# Fitting a nanobody to a Vibrio peptidase domain

The surface covered by this binder is a patch of strands and loops on a Vibrio protein containing a peptidase S24/S26A/S26B/S26C domain. The binder is a 126-residue nanobody.

Target sequence: MNDLEAFAKITNTDLLWIITGQNYTQANWLTPNQSIEICRDNSMTPTFTELTPVIIETIKTEQPIHNGVYCIGVTQGIAFRRLQWDEERQGFWLRCDNLHFEPQFSQAPNVIGKVVGAVMPVL

Starting binder: QVQLVESGGGSVQAGGSLRLSCAASGNTSSIKDYGWFRQAPGKEREGVAALNRGGRPFYYADSVKGRFTVSLDNAKNTVYLQMNSLKPEDTALYYCAALDRYGYLDTISVEEFAYWGQGTQVTVSA

A model of the two together, with the target as the first chain:
């Protein structure tokens, strides 16, 4: 757990420099409504690997939340989850693409933005 | 480094409406979430509503759902709480709060918020 706690305290700018040697948070190619957040665990494997920089786009208040992958607020940080609307329960299943993680349910997740892309290193 | 100033409190009869404002100043670019809390006489401070810097609400207390609406004007760094169909039990000192990280799902707590305003009194008479 100490390694995860250390990663949680490192800023996105620091991690981007460590991973890529570049500062994507000031990149001119992002639109004003886009930002980069780092995937800091393996919960979305194989869709995102750990330490993947993920491009998110802010969702306006009036826009509905459709099924898709989103950046959400969680205790002490952020997480990436596949949101699935449940009409019967009137809320969202928050699923990890890594099936070793159990889904969580929330009627009102703190949705920061929609995932629109990722910066994948070629290994 | 963040300062929050509430306004818009006052006295109103039951069934009436009030709109609270919270102007943020200082290092406002660091703010991720805003929240409204209230404290009635003899009770602990409780969460009322919250939204993130994108302006999307993610929390309303059950007692205010459908009556209160939280909103954000990013250009003015100002958070609003529109309170409709007010009831005497809504009488409280209302606080604006801010958090420099994203908050937890389905709930908000006083202990997680870093910056606080001085509060604005709302009194609802029967």
């Amino acid at each position: 757990m100490n390694d995860l706690e250390a990663f949680a305290k490192i800023t996105n700018t620091d991690l981007l420099w460590i991973i890529t040697g570049q500062n994507y948070t000031q990149a001119n190619w992002l639109t004003p409504n886009q930002s980069i957040e780092i995937c800091r665990d393996n919960s979305m494997t194989p869709t995102f690997t750990e330490l993947t920089p993920v491009i998110i786009e802010t969702i306006k208040t009036e826009q509905p939340i459709h099924n898709g992958v989103y950046c959400i607020g969680v205790t002490q940080g952020i997480a990436f989850r596949r949101l699935q609307w449940d009409e019967e329960r009137q809320g969202f299943w928050l699923r990890c693409d890594n099936l070793h993680f159990e889904p969580q349910f929330s009627q009102a997740p703190n949705v920061i933005g929609k995932v629109v892309g990722a910066v994948m290193p070629v290994l | 480094q963040v300062q929050l100033v509430e306004s818009g409190g006052g006295s109103v009869q039951a069934g009436g409406s009030l709109r609270l404002s919270c102007a943020a100043s200082g290092n406002t670019s660091s703010i991720k979430d805003y929240g409204w809390f209230r404290q009635a006489p003899g009770k602990e401070r409780e969460g009322v509503a919250a939204l993130n810097r994108g302006g999307r609400p993610f929390y309303y207390a059950d007692s205010v759902k459908g009556r209160f609406t939280v909103s954000l004007d990013n250009a003015k760094n100002t958070v609003y709480l529109q309170m409709n169909s007010l009831k005497p039990e809504d009488t409280a000192l209302y606080y604006c709060a801010a958090l420099d990280r994203y908050g937890y799902l389905d709930t908000i707590s006083v202990e997680e918020f870093a910056y606080w305003g001085q509060g604005t009194q709302v009194t609802v008479s029967a």

Every structure and outcome here is a computed prediction, untested by experiment. Numbering is sequential along each chain, without an antibody scheme. Each candidate is made from and compared with the template, the best design so far.

## 1. E112Q

Problem: Assuming the E112Q candidate were built, would it beat the template?

Solution: Probably not; it is predicted to fall short. Binder E112, in CDR3, has no steady target contact, yet removing its charge leaves the binder's placement uncertain. The contacts do not explain why.

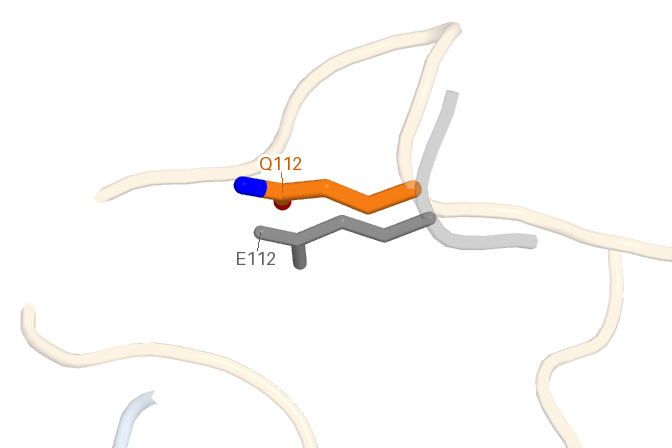
E112Q, with the old side chain gray and the new orange; target residues, blue in other close-ups, are too distant to draw. In every panel, a dashed line is a polar contact in that particular model; the description keeps to bonds found in a majority of the models.

## 2. R56Y, Y102L, G103A

Problem: Could you check whether R56Y, Y102L and G103A make a better binder?

Solution: They make a far poorer one in the prediction, with no reliable placement. In the template, CDR2's R56 hydrogen-bonds to the backbone of target K60, T61 and Q63 and rests against I65. In CDR3, Y102 lies against target I78 and I112, while G103 grazes G73, V74 and N110. No single change can be blamed.

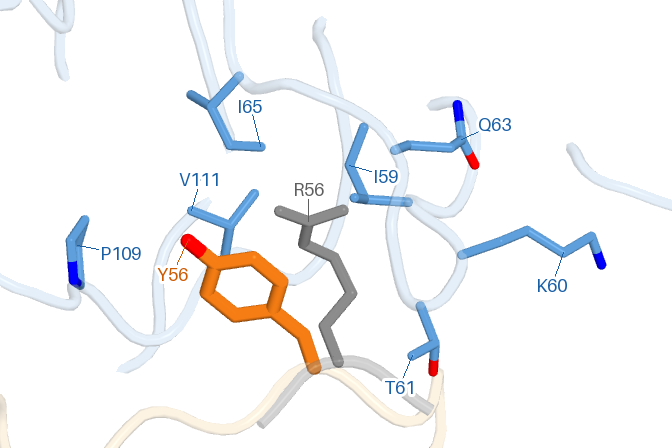
R56Y beside target K60, T61, Q63 and I65.

## 3. N52I

Problem: A quick check on N52I: gain, loss or wash?

Solution: A large predicted loss. Binder N52, in CDR2, hydrogen-bonds to target N110 and the backbone of V111. Isoleucine's side chain can form neither bond, which probably explains why the candidate finds no clear position.

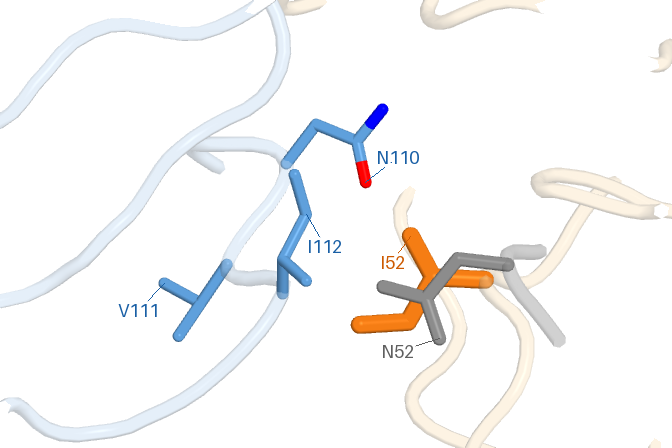
N52I beside target N110, V111 and I112.

## 4. N52Y, G55Q

Problem: If built, would a candidate with N52Y and G55Q outdo the template?

Solution: Probably not; it is expected to fall far short, and its placement is unresolved. A bulky ring replaces the amide that bonds to target N110 and V111. CDR2 also exchanges a flexible glycine whose backbone bonds to target T61. Either change could spoil the fit.

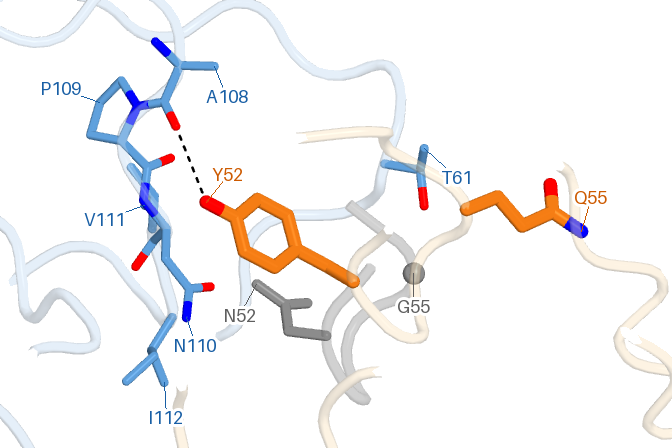
N52Y and G55Q near target T61, N110 and V111.

## 5. L105P

Problem: Would you judge the L105P version a better binder?

Solution: No, it is modelled as poorer, without a dependable docking position. Binder L105, in CDR3, nestles against target L94 and P109. Proline has less reach and constrains the backbone, so it may disturb both that hydrophobic contact and the loop's shape.

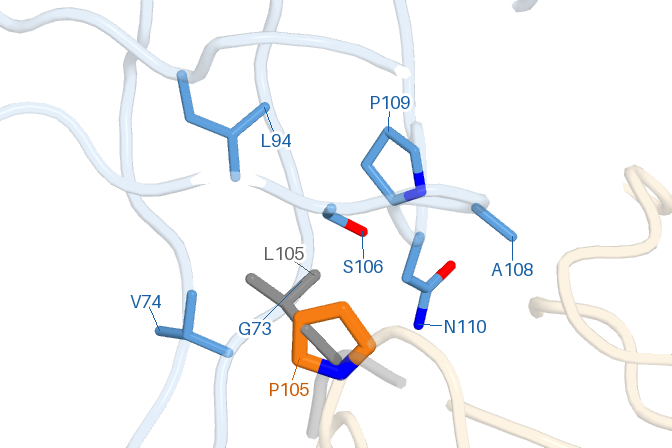
L105P near target L94, S106 and P109.

## 6. D33L, R101Y, L105Y

Problem: D33L, R101Y and L105Y together: gain, loss or wash?

Solution: A large computed loss, with no settled placement. Leucine cannot keep the hydrogen bond from CDR1's D33 to target N110, and tyrosine may be too bulky beside target L94 and P109. CDR3's R101 has no steady contact to lose. The effects cannot be separated.

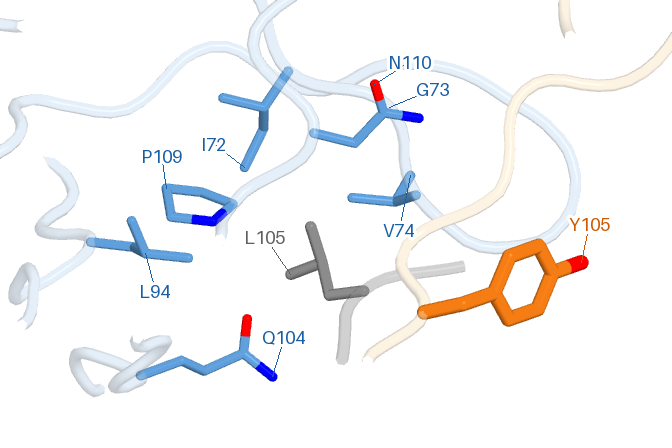
L105Y near target L94, Q104 and P109.

## 7. G55L, G103N

Problem: Supposing G55L and G103N were made, would they beat the template?

Solution: Probably not; the prediction is far worse and the docking uncertain. Binder G55 bonds through its backbone to target T61, and binder G103 brushes target G73, V74 and N110. Added side chains may crowd the surface or restrict the loops.

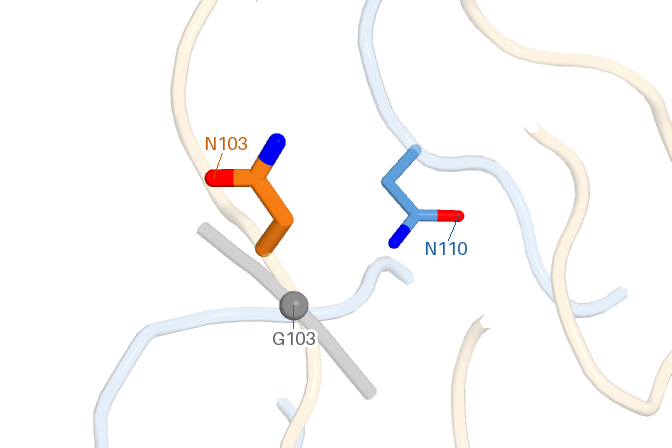
G103N beside target N110.

## 8. Y102R, L105V, D106N

Problem: Can you tell whether Y102R, L105V and D106N improve the binder?

Solution: Predicted binding is far poorer, with no trustworthy position. These CDR3 changes put a charge beside hydrophobic target I78 and I112, shorten the side chain meeting target L94 and P109, and neutralize the aspartate bonded to target S106. Any of them might contribute.

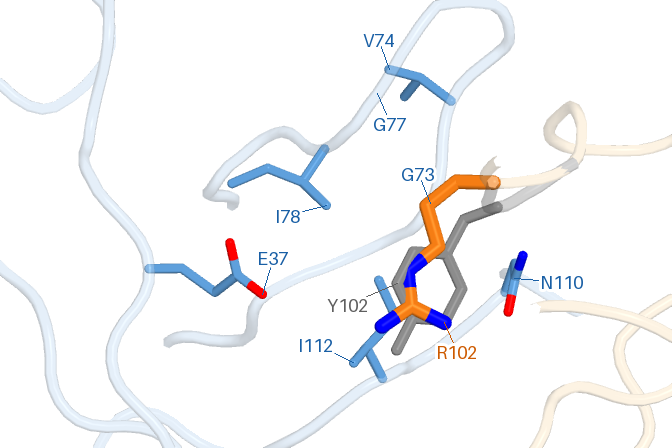
Y102R near target G73, I78 and I112.

## 9. R56E, F58S

Problem: A quick look at R56E with F58S: gain, loss or wash?

Solution: A large predicted loss, leaving the placement in doubt. Glutamate cannot donate arginine's hydrogen bonds to the target backbone, and serine removes the CDR2 ring that covers target N110. Either loss could matter.

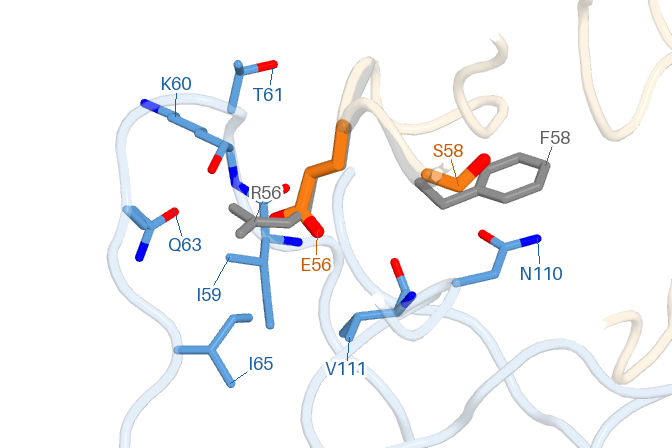
R56E and F58S, laid onto the template's pose, near target K60, T61, Q63, I65 and N110.

## 10. R53E, L99A, E112Q

Problem: Assuming a candidate with R53E, L99A and E112Q were built, would it beat the template?

Solution: Most likely, yes; it is predicted to bind better, and all three changes enter the template. Binder position 53 in CDR2 and positions 99 and 112 in CDR3 have no steady target contact before or after, so contacts offer no explanation. Since E112Q alone is unfavorable, the gain presumably depends on one or both of its companions.

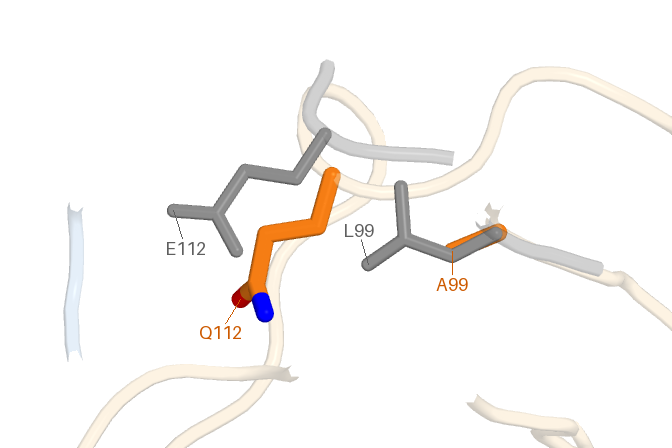
E112Q and L99A, with no target residue near enough to draw.

## 11. R101S, Y102V

Problem: Could you check whether the version with R101S and Y102V is better?

Solution: It is computed to be far poorer and has no reliable placement. In the template, R101 only skims target Q76, but Y102 presses against target G73, I78 and I112. Losing the ring's reach is the likelier cause, though it is not tested alone.

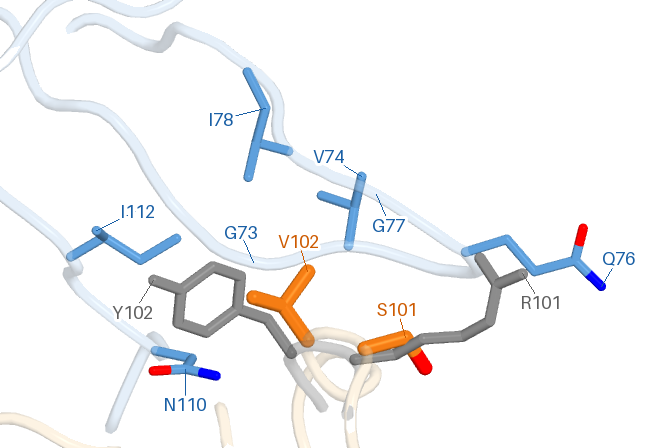
Y102V and R101S near target G73, Q76, I78 and I112.

## 12. Y102L, G103Y

Problem: Y102L with G103Y: gain, loss or wash?

Solution: A large modelled loss, with the docking unresolved. The binder gives up its ring against target G73, I78 and I112 and adds one where glycine lightly meets target G73, V74 and N110. Lost contact and crowding are both plausible.

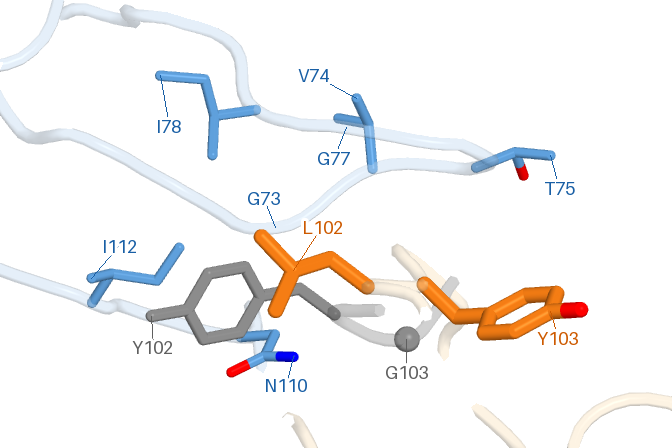
Y102L and G103Y near target G73, V74, I78, N110 and I112.

## 13. I31V, R56Y

Problem: If I31V and R56Y were built in, would the candidate surpass the template?

Solution: Most likely, yes; predicted binding improves, and both changes carry forward. Binder position 31, in CDR1, makes no steady contact either way. Binder Y56 gives up arginine's bonds to the backbone of target K60 and Q63, keeps contact with I65 and adds V111, hydrophobic partners that plausibly suit a ring.

Elsewhere, binder G103 gains a backbone bond to target N110, and binder Y104 leaves target T75 to touch V74 and bond to Q104. Binder G55 loses its bond to target T61, and binder L105 parts from target L94. Neither change is isolated, but the result suggests that candidate 2 suffers from its CDR3 changes.

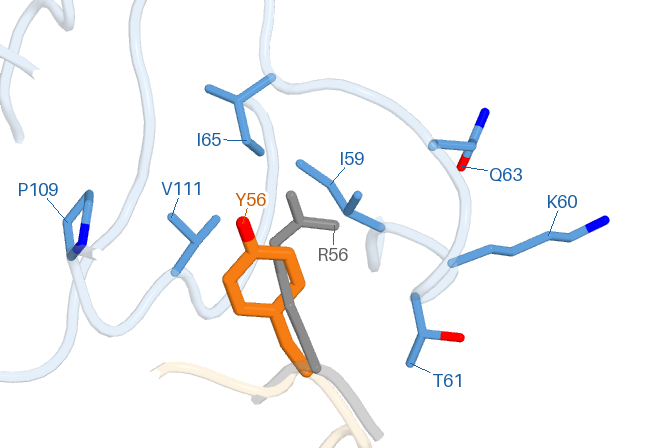
R56Y near target I59, Q63, I65 and V111.

## 14. Y104E

Problem: Would you call the Y104E version a better binder?

Solution: Yes, far better in the prediction, and it becomes the template. This CDR3 tyrosine touches target V74 and bonds to target Q104, whereas glutamate rests against target T75. Binder L105 regains target L94 and adds S106, while binder G103 loses its bond to target N110. The smaller, charged side chain may let the loop settle more snugly; no salt bridge appears to account for the gain.

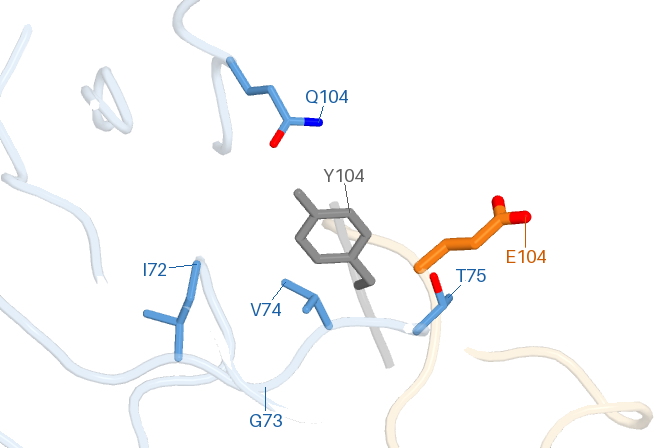
Y104E near target V74, T75 and Q104.

## 15. N52L, F58H

Problem: A quick check on N52L with F58H: gain, loss or wash?

Solution: A large predicted loss. Binder L52 merely touches target N110, giving up the bonds to it and to the V111 backbone. Binder H58 bonds to N110, where phenylalanine only rests against it, but binder D33 loses its own bond there. Binder Y102 leaves target G77, and binder L105 trades target L94 for N110. As with the other replacements of N52, a broken hydrogen-bond network is a likely cause, though F58H may contribute.

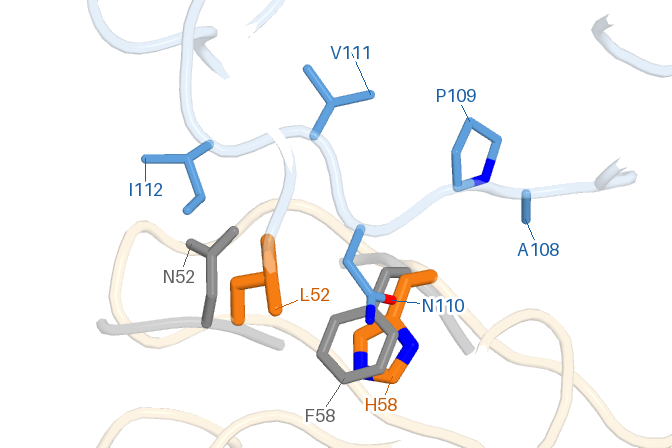
N52L and F58H near target N110 and V111.

## What this target wants

The best design is candidate 14, which carries I31V, R53E, R56Y, L99A, Y104E and E112Q. It is predicted to bind far better than the start, with a confidently modelled interface.

Final binder: QVQLVESGGGSVQAGGSLRLSCAASGNTSSVKDYGWFRQAPGKEREGVAALNEGGYPFYYADSVKGRFTVSLDNAKNTVYLQMNSLKPEDTALYYCAAADRYGELDTISVEQFAYWGQGTQVTVSA

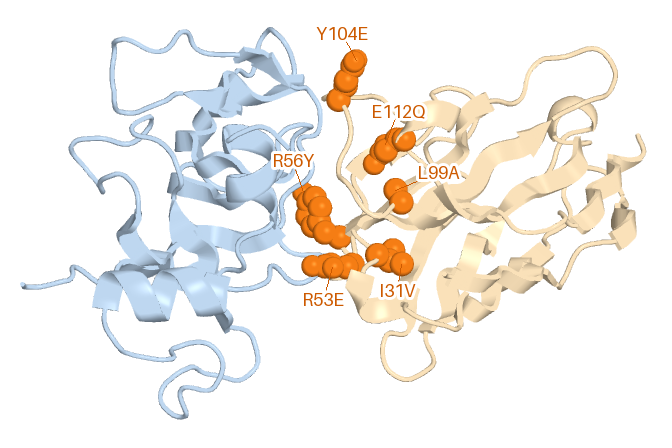
The final complex, with the target pale blue, the binder pale orange and side chains that differ from the start as orange spheres.

The predictions favor small polar partners for target N110: binder D33 and N52 bond to it, N52 also holds the target's V111 backbone, and binder F58 lies alongside. Nearby, binder Y56 offers a ring to target I59, I65 and V111, and binder P57 meets target T61.

In CDR3, they favor aromatic Y102 against target G73, V74, G77 and I112, and glutamate over tyrosine at position 104, beside target T75. Hydrophobic binder L105 fits against target L94, Q104 and S106, while binder D106 bonds to target S106 and the backbone of Q107 and A108.

The predictions argue most directly against a hydrophobic replacement for binder N52 or a proline at 105. Replacing binder Y102 or enlarging G55 or G103 also looks risky, although that evidence comes only from combined changes.